The starting design was a 74-residue helical minibinder that lay with its second and third helices against the target, a DUF721 domain-containing protein from a Rickettsiales bacterium.

The target sequence: MVKRIKKTKSISSLVPLILKPLKKKKSNELFQIQLYWQKIFNDEVFNFSFPNRIFFHRNLRTLEIKVKEKKIIEISYNSEFILSEINRFFGDKYIQSIKFLKE

The starting binder: HNEEEEIEEIVREITRLIREIIEVGGGDEEAIEVAEVAIILLRRAAEQGDIQALENLKRILRNFLENYLEEQQQ

Structure prediction before any mutation:
Amino acid sequence: MVKRIKKTKSISSLVPLILKPLKKKKSNELFQIQLYWQKIFNDEVFNFSFPNRIFFHRNLRTLEIKVKEKKIIEISYNSEFILSEINRFFGDKYIQSIKFLKE
Amino acid sequence: HNEEEEIEEIVREITRLIREIIEVGGGDEEAIEVAEVAIILLRRAAEQGDIQALENLKRILRNFLENYLEEQQQ
């Protein structure tokens, strides 16, 4: 690590430290995805979407993402990209599918 | 009015959500862990005046509570 962690003015820089214990507990995967959402995407996806719940659909562990109506078509078109980024960030394939919910 | 009043109102709302999560959880480990992390994030975001982080935390806690109550009914 190039820098020592010091007091910061942004909660987003503290999230990795606070979530480290939770990241090891599979029972809180939705919570971890929600807290890391801004860091994973950092862009339009974050501002117009929110991971809502995890459920099984056709035997696939599926992440339901709420998307603001004006962006639902654009964001849902990138479904494979969104799934890939989530799984790459966590280093596993816990989420197998995505469903979008218009809000 | 002003940004400080907005922060105080959001903090009060988040505090209420944390209490409700603890009460509904009734000692459940998951609810306790979420509340503990939320308290840490709340203190930090409020100290930084980070309204976006506070609004994001509020949304996460409302979502947790909604999902938690729905699962209890099933």

Every structure and binding effect here was predicted by computation, not measured in a laboratory.

On the binder's second helix, Val37 and Leu41 met a hydrophobic surface that included the target's Ile18, Phe31 and Leu35, while Glu29 and Glu33 paired with the target's Lys25. The third helix brought Arg59, Ile60 and Asn63 around the target's Phe50. Each candidate was made from the best design so far, which I'll call the parent, and compared with it.

We begin with Glu30Gln, Val37Asp and Gln48Leu, which together were predicted to make the complex form less readily. The candidate could not be placed reliably on the target. Val37 had rested against the target's Ile18, Leu19, Leu22 and Phe31, and Gln48 had hydrogen-bonded to the backbone of its Lys9. Burying a charged aspartate among hydrophobic residues was the likeliest problem, though it was not tested alone.

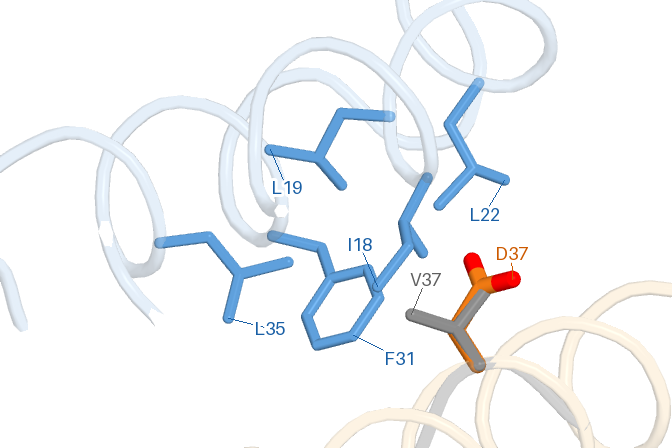
Val37Asp, laid onto the parent's pose near the target's Ile18, Leu19, Leu22 and Phe31, with the old side chain gray, the new one orange and target residues blue. Only one of the repeated predictions is pictured each time, with dashes for its possible hydrogen bonds; the text goes by what most predictions agree on, which may be fewer bonds.

In this model, Asn63Leu appeared to leave the binder worse at binding, again without a dependable pose. The asparagine had hydrogen-bonded to the target's Gln34 and Asn52, including the backbone of the latter. Leucine is similar in size but has no amide, so the site probably needed that polar chemistry.

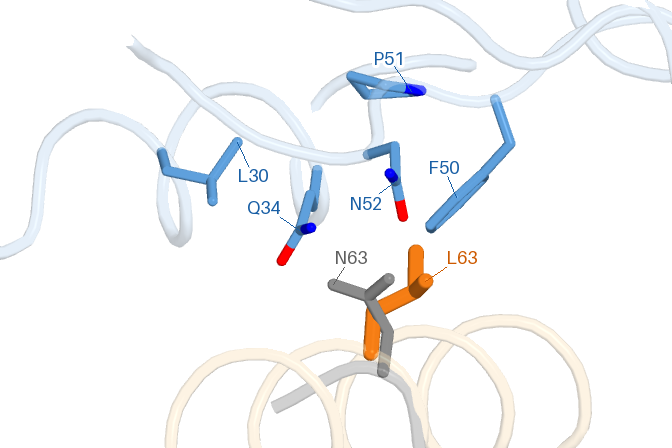
Asn63Leu beside the target's Gln34, Phe50 and Asn52.

Against Ile60Met, the parent was predicted to remain the better binder. Ile60 had nestled among the target's Phe31, Gln34, Leu35 and Phe50, whereas the methionine candidate's position was uncertain. Both residues are hydrophobic, which suggested that isoleucine's particular branched shape mattered.

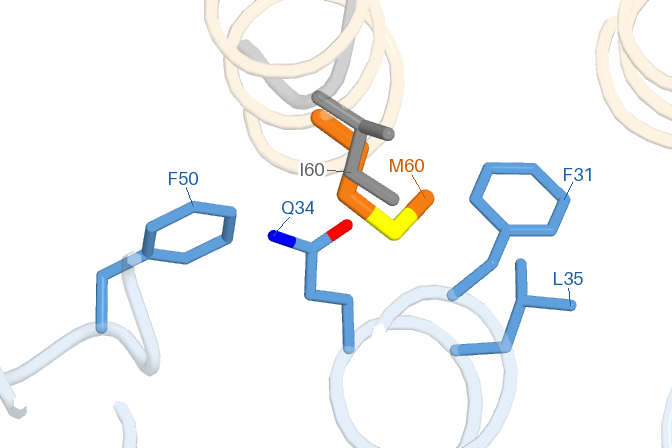
Ile60Met among the target's Phe31, Gln34, Leu35 and Phe50.

With Arg59Tyr, the complex was expected to form less readily, and no convincing pose emerged. Arginine had lain against the target's Phe50 while making a salt bridge to its Glu103. Tyrosine might cover the ring, but could not supply the positive charge.

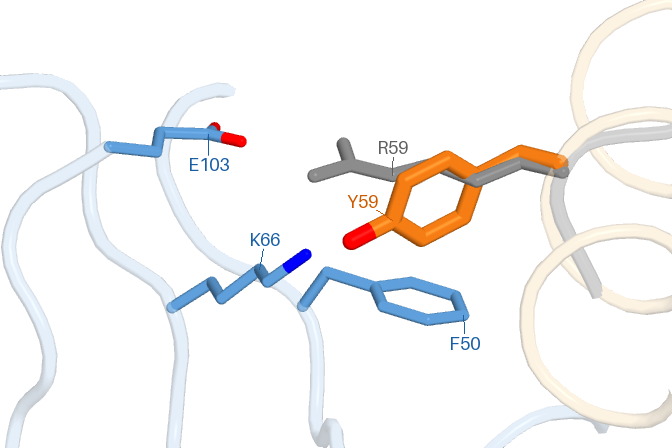
Arg59Tyr, laid onto the parent's pose near the target's Phe50 and Glu103.

Next came Glu47His, Ala53Tyr and Asn56His, which appeared in this model to leave the binder far better at binding. Asn56 had only brushed the target's Phe46; histidine lay against both Phe46 and Phe50 and hydrogen-bonded to the backbone of Gln34. Tyr53 kept alanine's contact with the target's Ile11 and added a hydrogen bond to the backbone of its Leu35, while His47 merely grazed its Arg4. The larger rings at 53 and 56 plausibly filled unused space, but I can't divide the credit. This candidate became the parent.

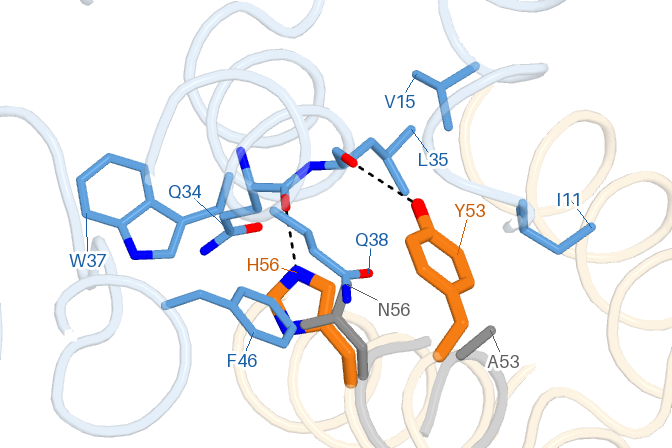
Asn56His and Ala53Tyr with the target's Ile11, Gln34, Leu35 and Phe46.

Gln52Glu gave a candidate predicted to roughly match the parent, which was retained. Glutamate stayed against the target's Phe46 but gave up glutamine's hydrogen bonds to the target's Gln38 and Asn47. Those bonds apparently added little overall.

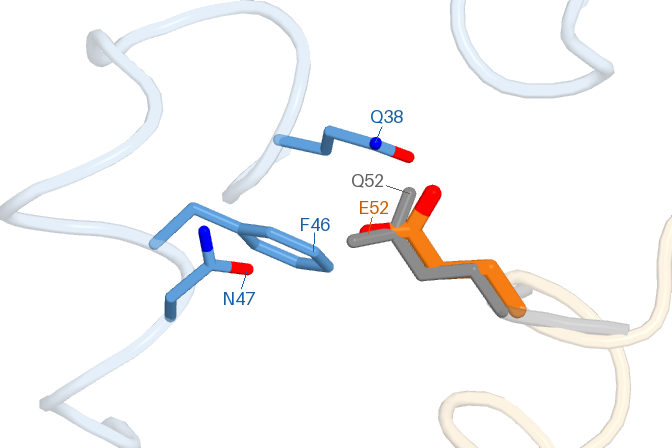
Gln52Glu near the target's Gln38, Phe46 and Asn47.

With Gln48Arg, the complex was predicted to form more readily. In this parent, Gln48 no longer bonded to the backbone of the target's Lys9 and only skimmed that region. Arginine settled against the target's Ile11 and Leu14, so I would infer that its long aliphatic stem mattered, since no salt bridge appeared. Other contacts shifted too, with the binder's Val37 reaching the target's Leu35 and its Glu33 leaving the target's Leu22. Arg48 was carried forward.

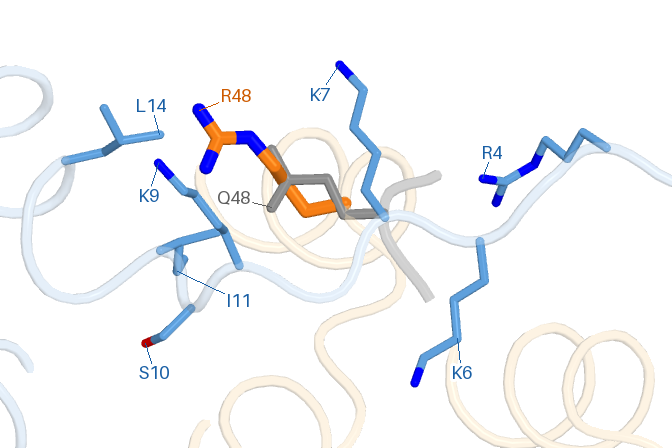
Gln48Arg beside the target's Lys9, Ile11 and Leu14.

Asn63Leu was then tried on this newer parent, and left the modelled binder far worse at binding. Leucine still touched the target's Phe50, but the hydrogen bonds to Gln34 and Asn52 were gone. The pose shifted, and the binder's Leu41 and Arg44 came away from the target's Ile18. Those polar links seemed to help hold the whole binder in register.

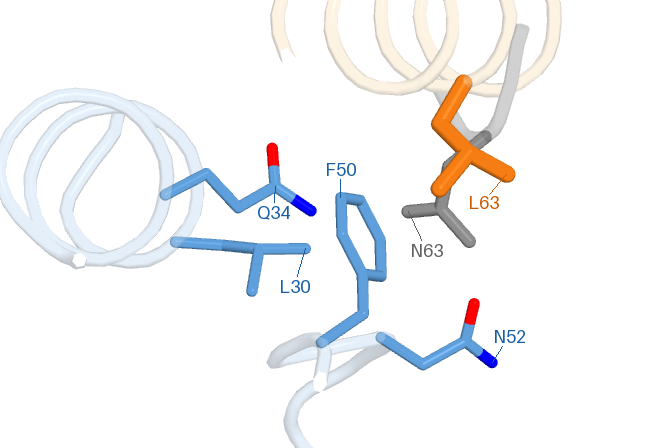
Asn63Leu with the target's Leu30, Gln34, Phe50 and Asn52.

Faced with Glu30His, Glu33Val, Ala46Asn and Ile60Glu, the parent remained by far the better predicted binder. This candidate had no trustworthy placement. Glu30 had hydrogen-bonded to the target's Asn28, while Glu33 had made only glancing contact in this parent and Ala46 nothing steady. My main suspect was the charge introduced at 60, beside the target's Phe31 and Leu35, although the other substitutions could have contributed.

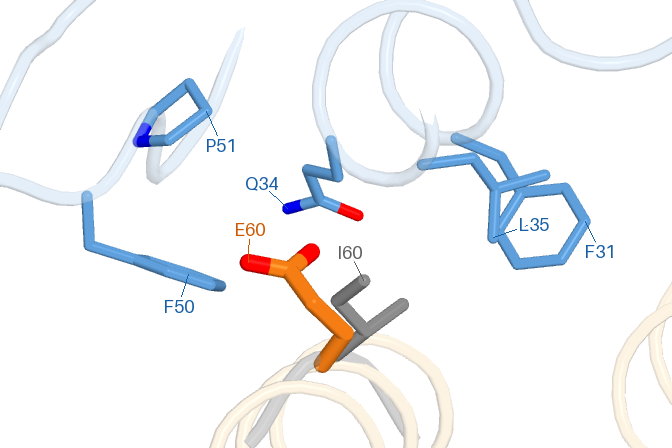
Ile60Glu, laid onto the parent's pose among the target's Phe31, Gln34, Leu35 and Phe50.

The combination of Glu30Asn, Ala38Ser, Arg44Ile and Tyr53Met was expected to make the complex form more readily. Ile44 met the target's Ile11, where arginine had leaned on its Ile18. Met53 also lay against Ile11, giving up tyrosine's contact with the target's Val15 and its bond to the Leu35 backbone, which was evidently dispensable here. Asn30 rested on the target's Asn28 and bonded to it through the backbone, and Ser38 just grazed the target's Phe31. Elsewhere, the binder's Glu3 and Glu33 gained salt bridges to the target's Lys9 and Lys25, respectively. A better hydrophobic fit around Ile11 was one possible explanation, but no substitution was isolated. All four passed into the new parent.

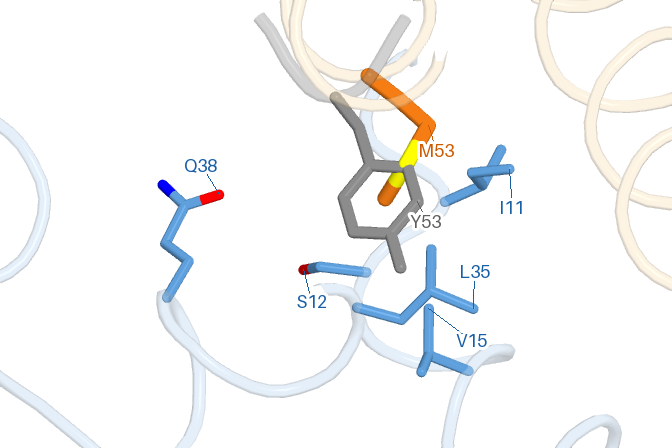
Tyr53Met near the target's Ile11, Val15 and Leu35.

In this model, Leu41Ala, Arg48Glu and Asn63Pro left the binder far worse at binding. It adopted a different pose, with Ala41 against the target's Leu22 instead of Ile18 and Leu35. Glu48 abandoned the target's Ile11 for its Phe50 and a salt bridge with its Lys26, and Pro63 made no lasting contact. Shrinking a hydrophobic anchor, reversing a charge and replacing a hydrogen-bonding residue with a helix breaker could each have hurt.

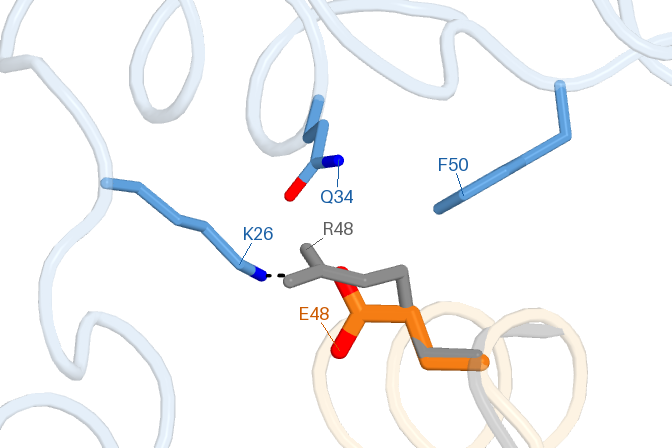
Arg48Glu, with the old binder laid onto the new pose, near the target's Lys26, Gln34 and Phe50.

Against Glu3Asp, Val34Gln, Ile44Val and Gln52Tyr, the parent was predicted to stay the better binder. The shorter Asp3 lost the salt bridge to the target's Lys9. Gln34 of the binder kept contact with the target's Phe31 but not its Asn28, Val44 still met the target's Ile11, and Tyr52 left the target's Phe46 to brush Asn47. Several small losses may have added up.

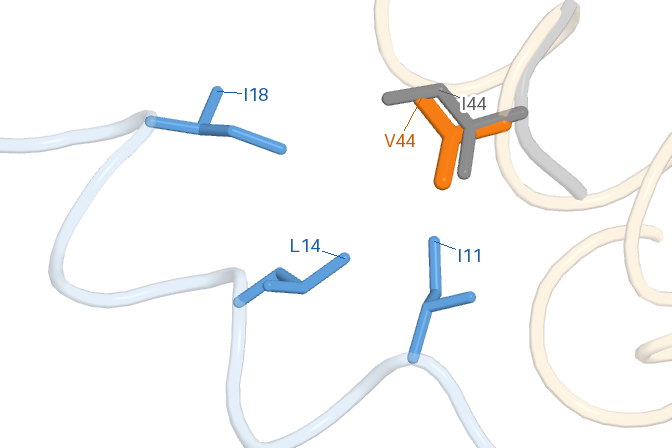
Ile44Val beside the target's Ile11, Leu14 and Ile18.

With Glu33Met, Leu57Val and Ile60Val, the complex was computed to form less readily. Methionine lay against the target's Leu22 and Lys25, but lacked glutamate's salt bridge to Lys25 and hydrogen bonds to Ser27 and Asn28. The smaller Val60 no longer reached the target's Leu35, which position 57 only grazed before and after. Either the polar loss or the looser fit might have been responsible.

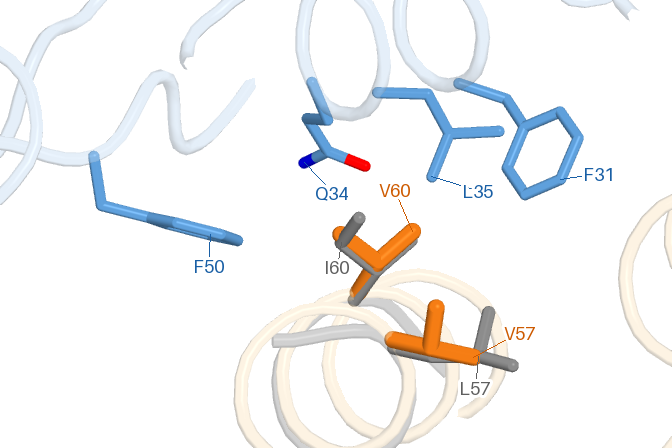
Ile60Val and Leu57Val near the target's Phe31, Gln34, Leu35 and Phe50.

Glu33Leu alone appeared to leave the modelled binder worse at binding. Leucine touched the target's Asn28 but replaced neither the polar bonds nor the contact with its Leu22. Farther away, the binder's Glu3 lost its salt bridge, while its Arg48 gained a bond to the backbone of the target's Lys9. The result suggested that a carboxylate suited this polar rim better than a hydrocarbon.

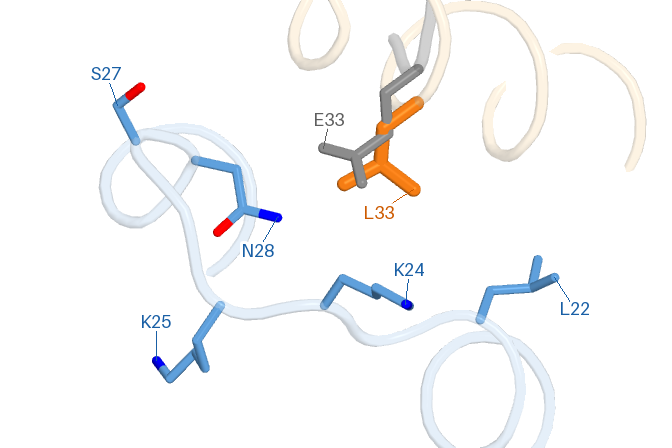
Glu33Leu with the target's Leu22, Lys25, Ser27 and Asn28.

Compared with Glu33Ser, Arg48Trp and Ile60Trp, the parent was predicted to be much the better binder. With no reliable pose, there were no new contacts to interpret. Serine could not replace the salt bridge to the target's Lys25, and the bulky tryptophans may have crowded the sites at its Ile11 and between its Phe31 and Phe50.

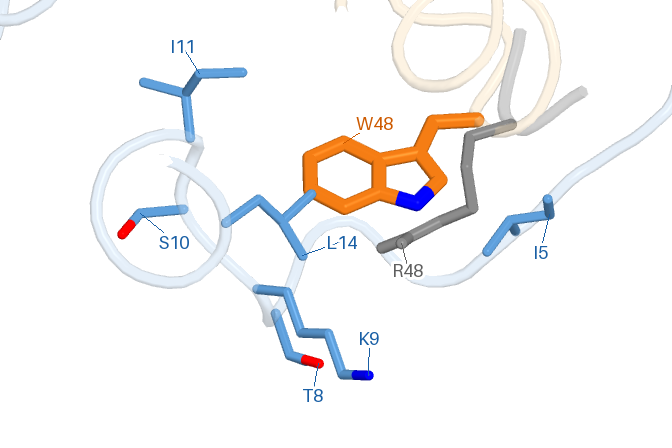
Arg48Trp near the target's Lys9, Ile11 and Leu14.

With Asn30Asp, Ile39Ala and Ile40Ala, the complex was expected to form about as readily, so the parent stood. Asp30 met the target's Asn28 just as asparagine had, consistent with a hydrogen bond made by the binder's backbone. Ile39 had made no steady contact and Ile40 had only skimmed the target's Ile18, so trimming them apparently cost little.

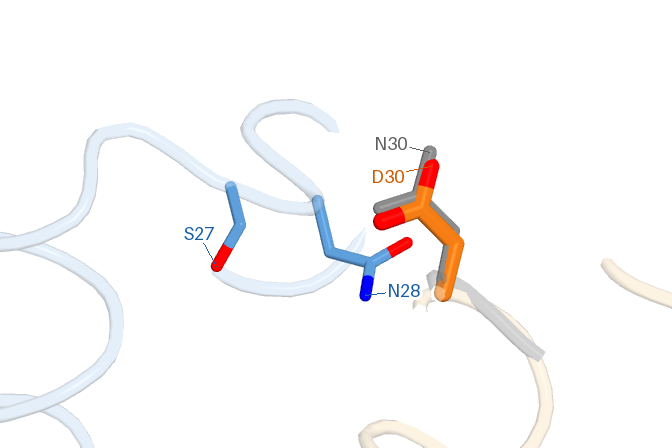
Asn30Asp beside the target's Ser27 and Asn28.

The best design overall was therefore the one that emerged from Glu30Asn, Ala38Ser, Arg44Ile and Tyr53Met, and it also inherited Glu47His, Asn56His and Gln48Arg. It was predicted to bind far better than the start, with a confidently modelled interface.

Its sequence: HNEEEEIEEIVREITRLIREIIEVGGGDENAIEVAEVSIILLRIAAHRGDIQMLEHLKRILRNFLENYLEEQQQ

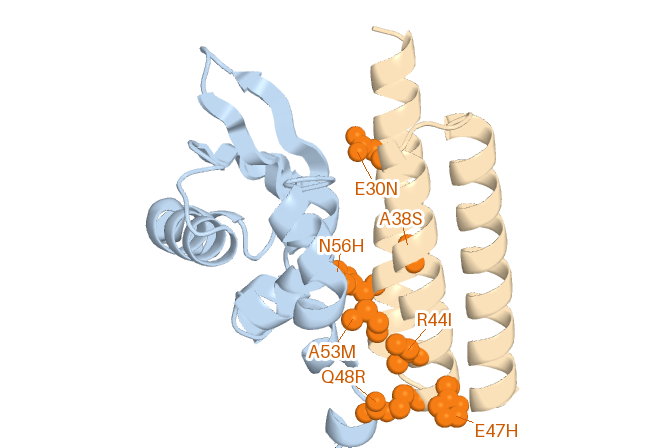
The whole final complex, with the target pale blue, the binder pale orange and side chains that differ from the start as orange spheres.

So what did this target want? The predictions favored a hydrophobic center, with the binder's Val37, Leu41 and Ile60 covering the target's Ile18, Leu22, Phe31 and Leu35. Position 60 looked particular about shape, since even methionine fared worse. They also favored covering the target's Ile11, where Arg48 helped on its own and Ile44 and Met53 arrived in company. Histidine at 56, against the target's Phe46 and Phe50, likewise came as part of a successful group.

Around that center, the predictions favored specific polar partners: Asn63 for the target's Gln34 and Asn52, Arg59 for its Glu103, and Glu33 for its Lys25 and neighboring loop. Binder positions 39 and 40 tolerated alanine, and 30 and 52 accepted either an amide or its corresponding acid. What the predictions argued against was replacing those polar partners with hydrophobic residues and, less certainly because such substitutions came in groups, putting charge, extra bulk or undersized side chains into the hydrophobic center.